A nanobody against a fungal LAGLIDADG homing endonuclease

The target was a LAGLIDADG homing endonuclease protein from Dikarya, possibly a single domain of it: MQLPCFNEFKELFYVLNEKIIPDNIYEILTPRSLAFWIMDDGSRQGDGLHISVYAFSNIEKLIFTLENKFNLKCSIHYNRDNQPRIYIFKESMETLRSLVKPYFIKEMLYKLGK

The starting nanobody was: QVQLQESGGGLVQAGGSLRLSCAASGTISSKNTMGWYRQAPGKEREFVAAIFSGGSTAYADSVKGRFTISRDNAKNTVYLQMNSLKPEDTAVYYCAVRLYSPSGRRIDTYWGQGTQVTVSS

Computed backbone of the complex, before any changes:
């Protein structure tokens, strides 16, 4: 099933079916595209949230974007396989919910840590 | 520990140009972001421009096309070339450096003291 803006998300964040962090992430990341990223690759982690990222380049720019454009405190975590994840801290979860909830389908609201 | 020293601020007429510099001393990790923020009286500090360790940049919409951020890694110095200045650009400009720990779990931000930029009409 295709979410209403999934094609827009895919065009911005995929190259040859591989997920990337584009060089212009600061300009193009919106609450809508962030919502679809979380629905696609987000998972709860304690009281915060992980977002899986499959590219090592530009991850610092993505974190910068989340903090400065959306006022979300976050850090980089690495799993056992040395794959990076963005961890959004508990104190930012209410801000995150306000930003992205309008674009969430009801069945995925569990990912926002309620 | 990182220390930051801004310079290059001053008074300039609208349409003019200024170049800000910020020299960083101390231990700078290879994963870092250098940037500029500004704060006008009675307003919140706002993002102006950033340059990332890979060389890519980001700009606030209000300064795109007029401001250019650059860095000299040999001198640990970041620059902001400000062209076509407007009275709305009047603010204290702060240099910032973000350092990422090897694990990424800790992100430390260091701030300069600020330099005043005043653009007269």

The site lay mostly on target helices bearing Tyr26, Glu27 and the stretch from Ile59 to Asn68, beside a strand bearing Ile76 and Tyr78. The nanobody met it with all three CDRs and part of its framework. Both chains are numbered sequentially, without an antibody scheme.

All structures and effects were computed, by comparing predicted interfaces, and none was measured. Each mutant was built from and judged against the reference, the best design up to that point.

The first mutant changed the binder's Phe52 to Leu, and the predicted effect was strongly negative. This CDR2 phenylalanine had rested against target Lys61 and Phe64, whereas the mutant could not be docked reliably. Leucine is also hydrophobic, but perhaps lacked the flat face this surface needed.

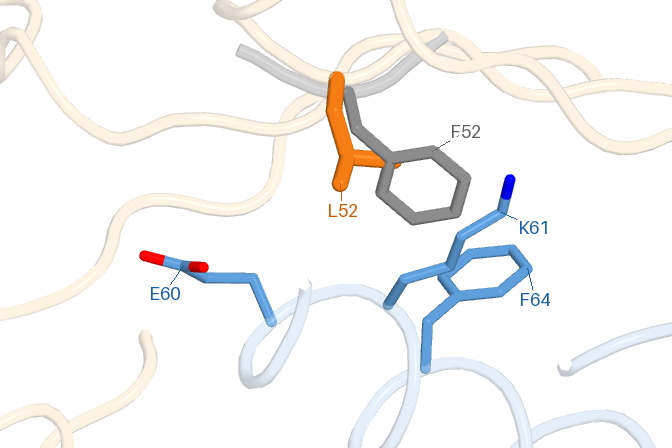
Phe52 to Leu, overlaid on the reference pose near target Glu60, Lys61 and Phe64, with the old side chain gray, the new one orange and target residues blue. In every panel, a dashed line is a polar contact in that particular model; some don't hold up in repeat predictions, and the text doesn't count them.

Changing Arg105 to Ile and Ile107 to Ala, both in CDR3, made the nanobody far less likely to bind, by the model. Arg105 had formed a backbone hydrogen bond with target Ile76, and both hydrogen-bonded to and lain against His77. Ile107 had grazed target Ile63, Cys74 and Ser75. No dependable complex emerged, and neither replacement could be singled out.

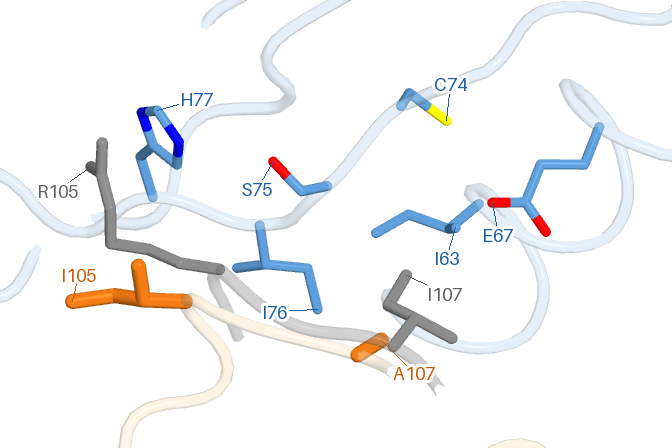
Arg105 to Ile and Ile107 to Ala, with target Ile63, Glu67, Ile76 and His77.

Ser56 to Arg, in CDR2, was predicted to destabilize the complex severely. The serine had hydrogen-bonded to target Lys61, while the mutant's placement was uncertain. A long, positively charged side chain may have crowded or repelled that lysine.

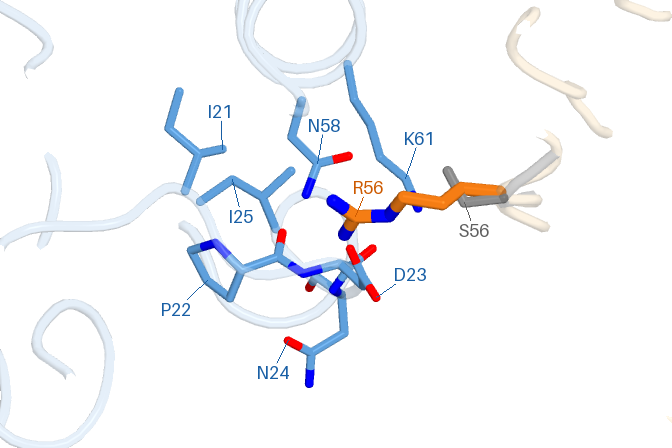
Ser56 to Arg, overlaid on the reference pose near target Asp23, Asn58 and Lys61.

Phe52 to Glu had a large negative predicted effect. Glutamate could in principle pair with target Lys61, but the model found no convincing arrangement. A charged group was probably a poor substitute for a ring against target Phe64.

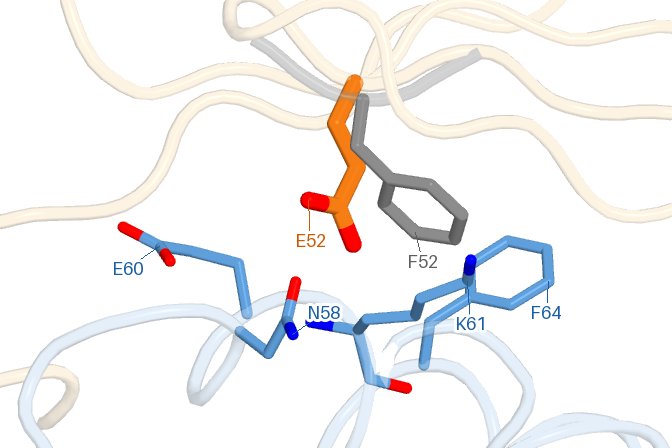
Phe52 to Glu, overlaid on the reference pose near target Glu60, Lys61 and Phe64.

With Thr33 to Glu, in CDR1, the predicted effect was neutral, and the reference stayed. Both side chains touched target Phe64, though the nanobody shifted. Binder Phe47 gained packing on target Asn68, and Ser103 a backbone hydrogen bond to target Tyr78. Meanwhile binder Tyr37 and Arg98 lost their packing on target Asn68 and Phe64, respectively, and Thr57 its backbone bond to target Lys61. Gains and losses apparently balanced.

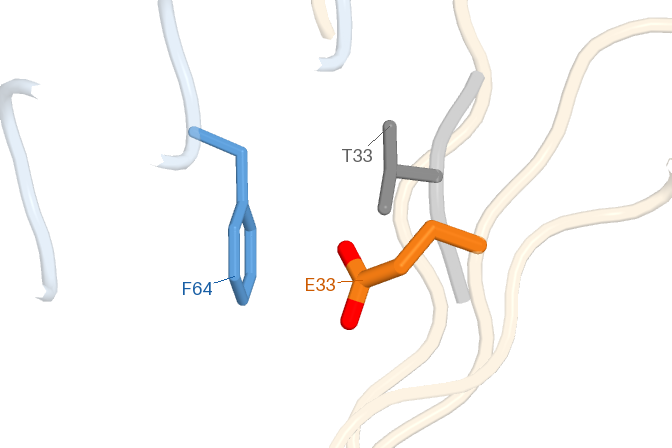
Thr33 to Glu, beside target Phe64.

Ser53 to His, in CDR2, was predicted to stabilize the complex, and this mutant became the reference. Neither residue touched the target consistently. Elsewhere, hydrogen bonds disappeared between binder Thr57 and target Lys61, binder Gly104 and target Ile76, and binder Arg105 and target His77. The contacts did not explain the gain.

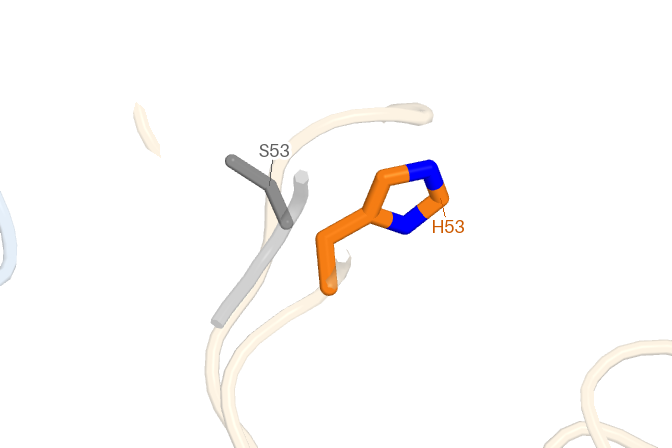
Ser53 to His, with no target residue near enough to draw.

The next mutant combined Phe52 to Ile with Tyr100 to Phe, and the model rated it much less likely to bind. Phe52 had covered target Lys61 and Phe64, and Tyr100, in CDR3, had leaned on target Glu60. The mutant had no trustworthy pose. Losing the ring at 52 might have sufficed, but the effect of removing the tyrosine's hydroxyl was not isolated.

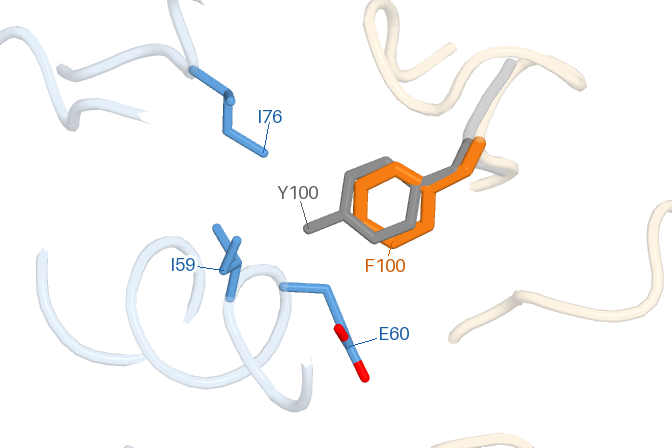
Tyr100 to Phe, overlaid on the reference pose near target Ile59, Glu60 and Ile76.

For Ala58 to Arg, in CDR2, the predicted effect was sharply negative. The alanine's methyl group had sat against target Tyr26, and with arginine the docking became unreliable. There was probably too little room for a long, charged side chain.

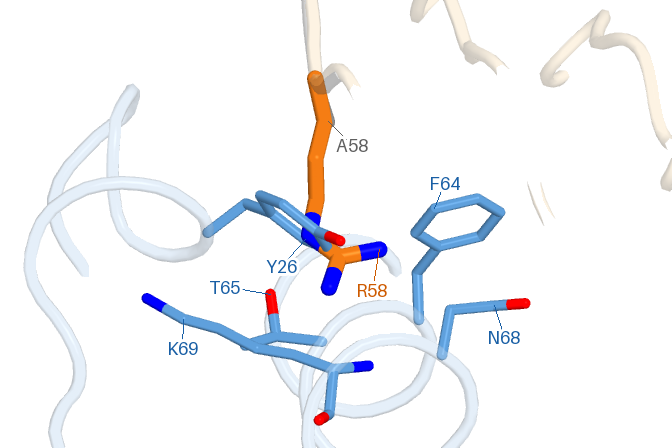
Ala58 to Arg, overlaid on the reference pose near target Tyr26, Phe64, Thr65 and Asn68.

Phe52 to Tyr was predicted to destabilize the complex greatly. It added only a hydroxyl to the ring touching target Lys61 and Phe64, yet the model could no longer place the nanobody with confidence. An aromatic ring alone thus seemed insufficient, perhaps because the space was too snug or too nonpolar for the hydroxyl.

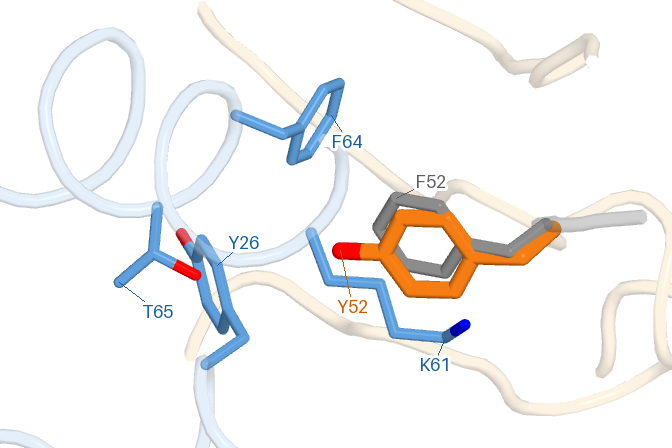
Phe52 to Tyr, with target Tyr26, Lys61, Phe64 and Thr65.

Phe52 to Ser left the nanobody far less likely to bind in the model, with no well-defined complex. The small, polar serine presumably could not fill the ring's place against target Lys61 and Phe64.

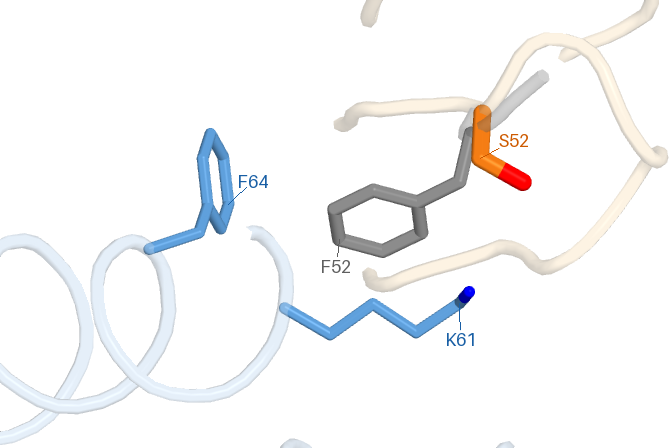
Phe52 to Ser, overlaid on the reference pose near target Lys61 and Phe64.

The predicted effect of Ile107 to Thr was negative. Isoleucine had brushed target Ile63, while threonine made no lasting contact. Binder Ser56 regained a hydrogen bond to target Lys61, but binder Arg98 stopped packing on target Phe64. Even a light hydrophobic contact may have helped position CDR3.

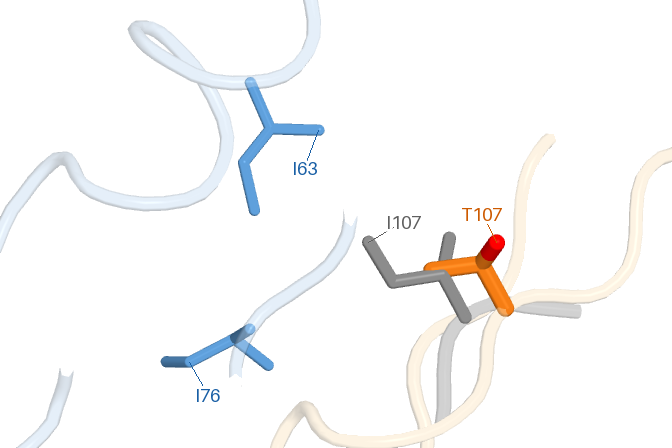
Ile107 to Thr, with target Ile63 and Ile76.

Ala50 to Val, in CDR2, brought a large predicted destabilization. Alanine had lain directly against target Phe64, and valine gave no credible docking. Its extra methyl groups probably did not fit beside that ring.

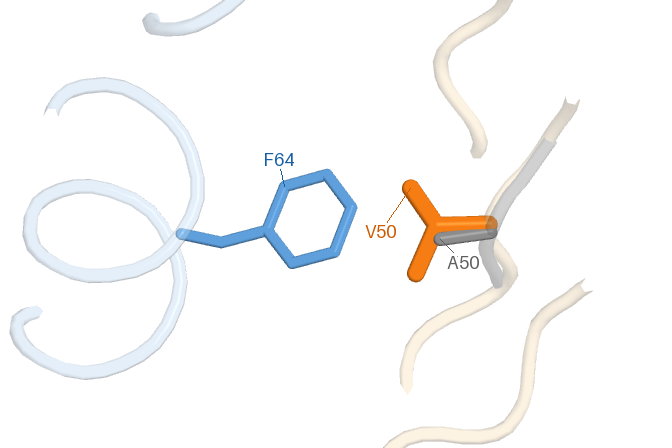
Ala50 to Val, beside target Phe64.

Gly104 to Phe, in CDR3, had a positive predicted effect and was carried forward with His53. Glycine had only skimmed target Ile76 and Tyr78, whereas phenylalanine settled against target Ile59 and Glu60. The ring likely covered nonpolar surface that glycine, lacking a side chain, had left open.

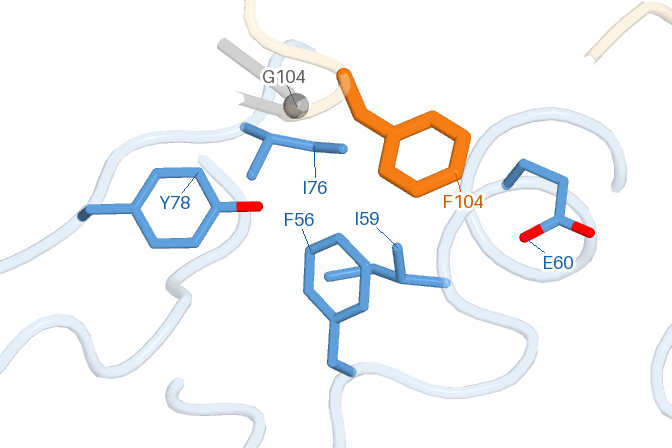
Gly104 to Phe, with target Phe56, Ile59, Glu60, Ile76 and Tyr78.

With Phe52 to Asn, the nanobody was much less likely to bind, according to the model, and its position became uncertain. A short, polar amide presumably could not reproduce the ring's fit against target Lys61 and Phe64.

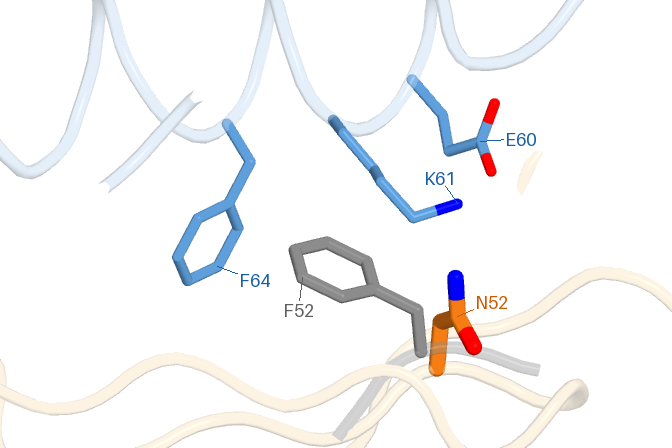
Phe52 to Asn, overlaid on the reference pose near target Glu60, Lys61 and Phe64.

Together, Ser103 to Asn and Arg105 to Ile were predicted to stabilize the complex, and both entered the reference. In CDR3, Asn103 kept serine's backbone hydrogen bond to target Tyr78 and added packing against that residue. Arg105 had by then come to rest on the same tyrosine, and isoleucine did likewise. Fuller coverage of the ring may have helped, though the credit could not be divided. Ile105, earlier part of a poorly rated pair, was at least acceptable in this setting.

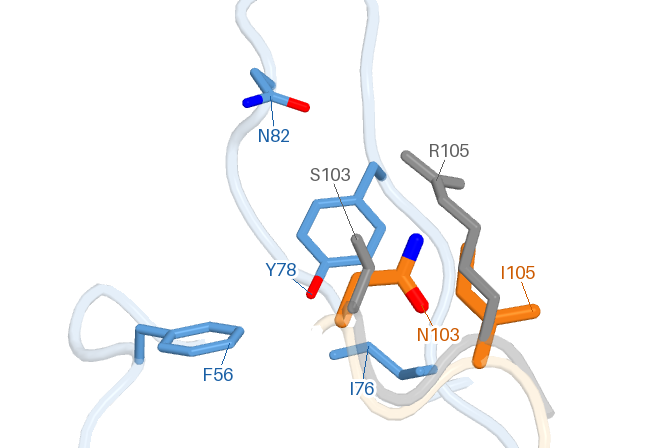
Ser103 to Asn and Arg105 to Ile, with target Phe56, Ile76, Tyr78 and Asn82.

Ser56 to Thr left predicted stability essentially unchanged and was not kept. Serine was then only loosely touching target Asp23 and Lys61, and threonine packed against the lysine. The position seemed to accommodate an extra methyl group, though it had not accepted arginine.

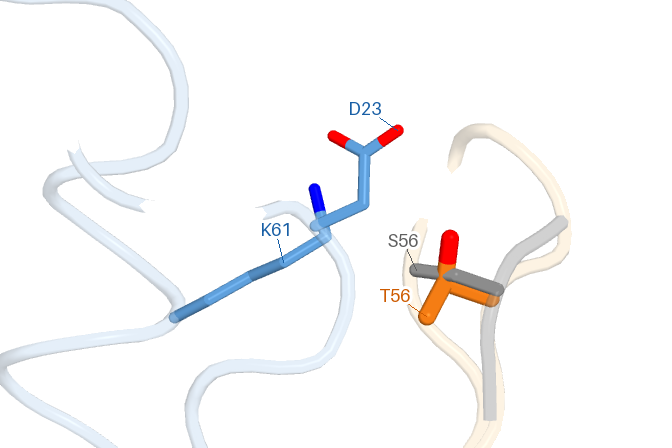
Ser56 to Thr, with target Asp23 and Lys61.

Phe52 to Leu, repeated on the current reference, again had a strongly negative predicted effect. No reliable pose remained once the ring against target Lys61 and Phe64 was gone. The accumulated replacements apparently could not compensate for it.

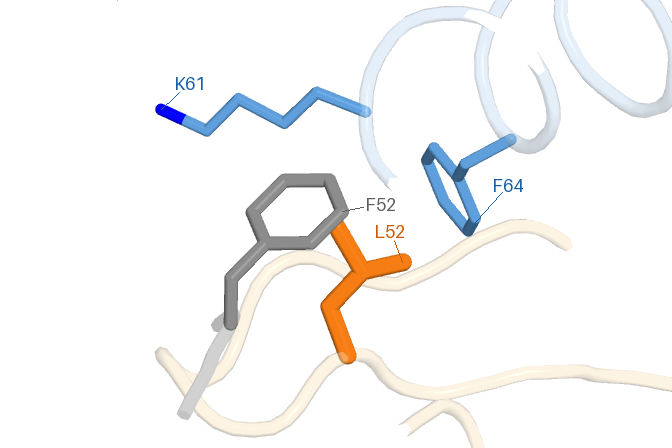
Phe52 to Leu, beside target Lys61 and Phe64.

Pairing Ala50 to Asp with Tyr100 to Arg was predicted to destabilize the complex severely. Ala50 had touched target Phe64 and Tyr100 target Glu60, but the mutant could not be placed convincingly. Arginine might have paired with the glutamate, while aspartate would have pressed a larger, charged group against the phenylalanine. The separate effects remained unknown.

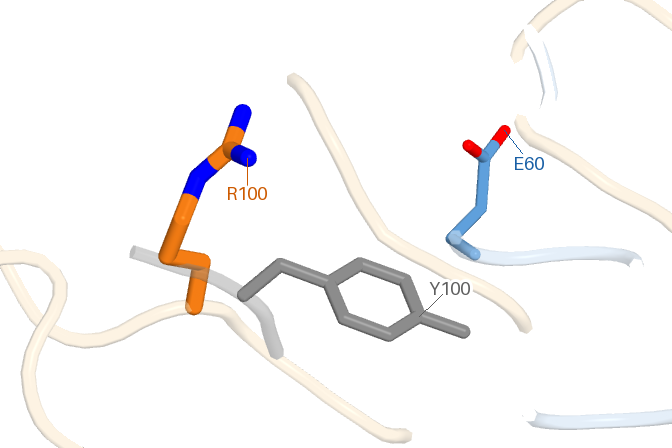
Tyr100 to Arg, overlaid on the reference pose near target Glu60.

Tyr100 to Trp with Ile105 to Leu gave a design far less likely to bind, by the model. Tryptophan extended tyrosine's contact with target Glu60 to Ile59 and Ile76, and leucine reached target Ile76 as well as Tyr78. Binder Ser56 gained a hydrogen bond to target Lys61. However, binder Thr33 left target Phe64, and binder Asn103 lost both its backbone bond and its packing with target Tyr78. The pair may have pushed the loops out of position, outweighing the new contacts.

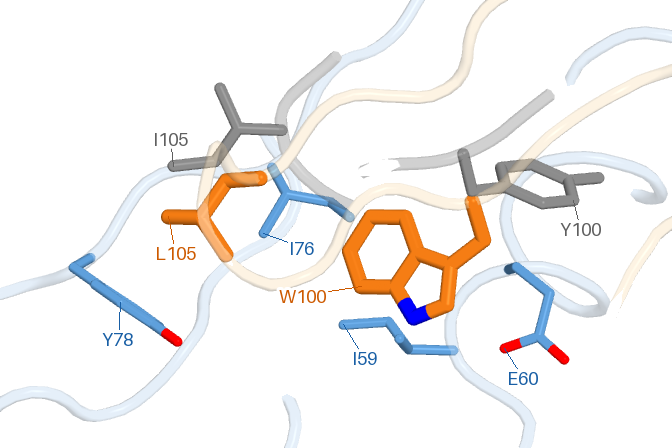
Tyr100 to Trp and Ile105 to Leu, with target Ile59, Glu60, Ile76 and Tyr78.

The best design overall carried Ser53 to His, Ser103 to Asn, Gly104 to Phe and Arg105 to Ile: QVQLQESGGGLVQAGGSLRLSCAASGTISSKNTMGWYRQAPGKEREFVAAIFHGGSTAYADSVKGRFTISRDNAKNTVYLQMNSLKPEDTAVYYCAVRLYSPNFIRIDTYWGQGTQVTVSS

Its interface was predicted with confidence, and the model rated it far more likely to bind than the start. In this complex, binder His53 lay against target Glu60, Phe104 also reached target Phe56, and Ile107 packed on target Ile63.

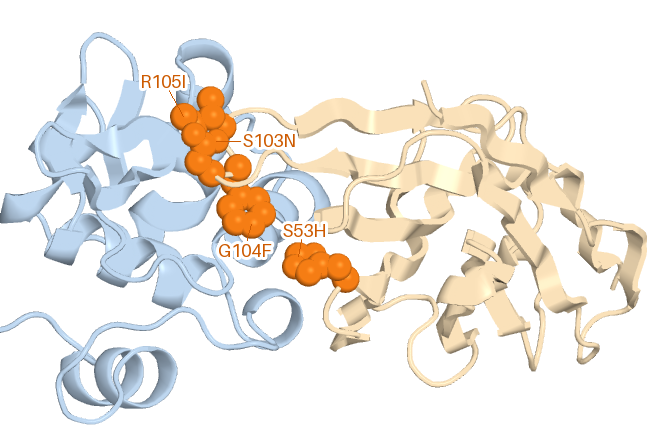
The final complex, with the target pale blue, the binder pale orange and the side chains that differ from the start as orange spheres.

For this target, the predictions favored a close fit around its Phe64, which was surrounded by binder Thr33, Phe47, Ala50, Phe52 and Arg98. Binder position 52 needed phenylalanine, as every alternative tried, even tyrosine, fared much worse. Alanine was preferred at 50 and 58, and a small hydroxyl-bearing residue at 56. Binder Tyr37 hydrogen-bonded to target Asn68, and binder Lys64 and Arg98 formed salt bridges with target Glu27 and Glu67, respectively, though those binder residues were never varied.

The predicted gains came from His53 and from CDR3. There the model favored an aromatic ring at 104 against target Phe56, Ile59 and Glu60, the pairing of Asn103 and Ile105 on target Tyr78, and a retained hydrophobic Ile107 against target Ile63. Tyr100 remained the safest choice, though it was only ever replaced alongside another residue. The predictions argued against added bulk at 50 or 58, arginine at 56, and new packing gained at the expense of the existing contacts with target Phe64 and Tyr78.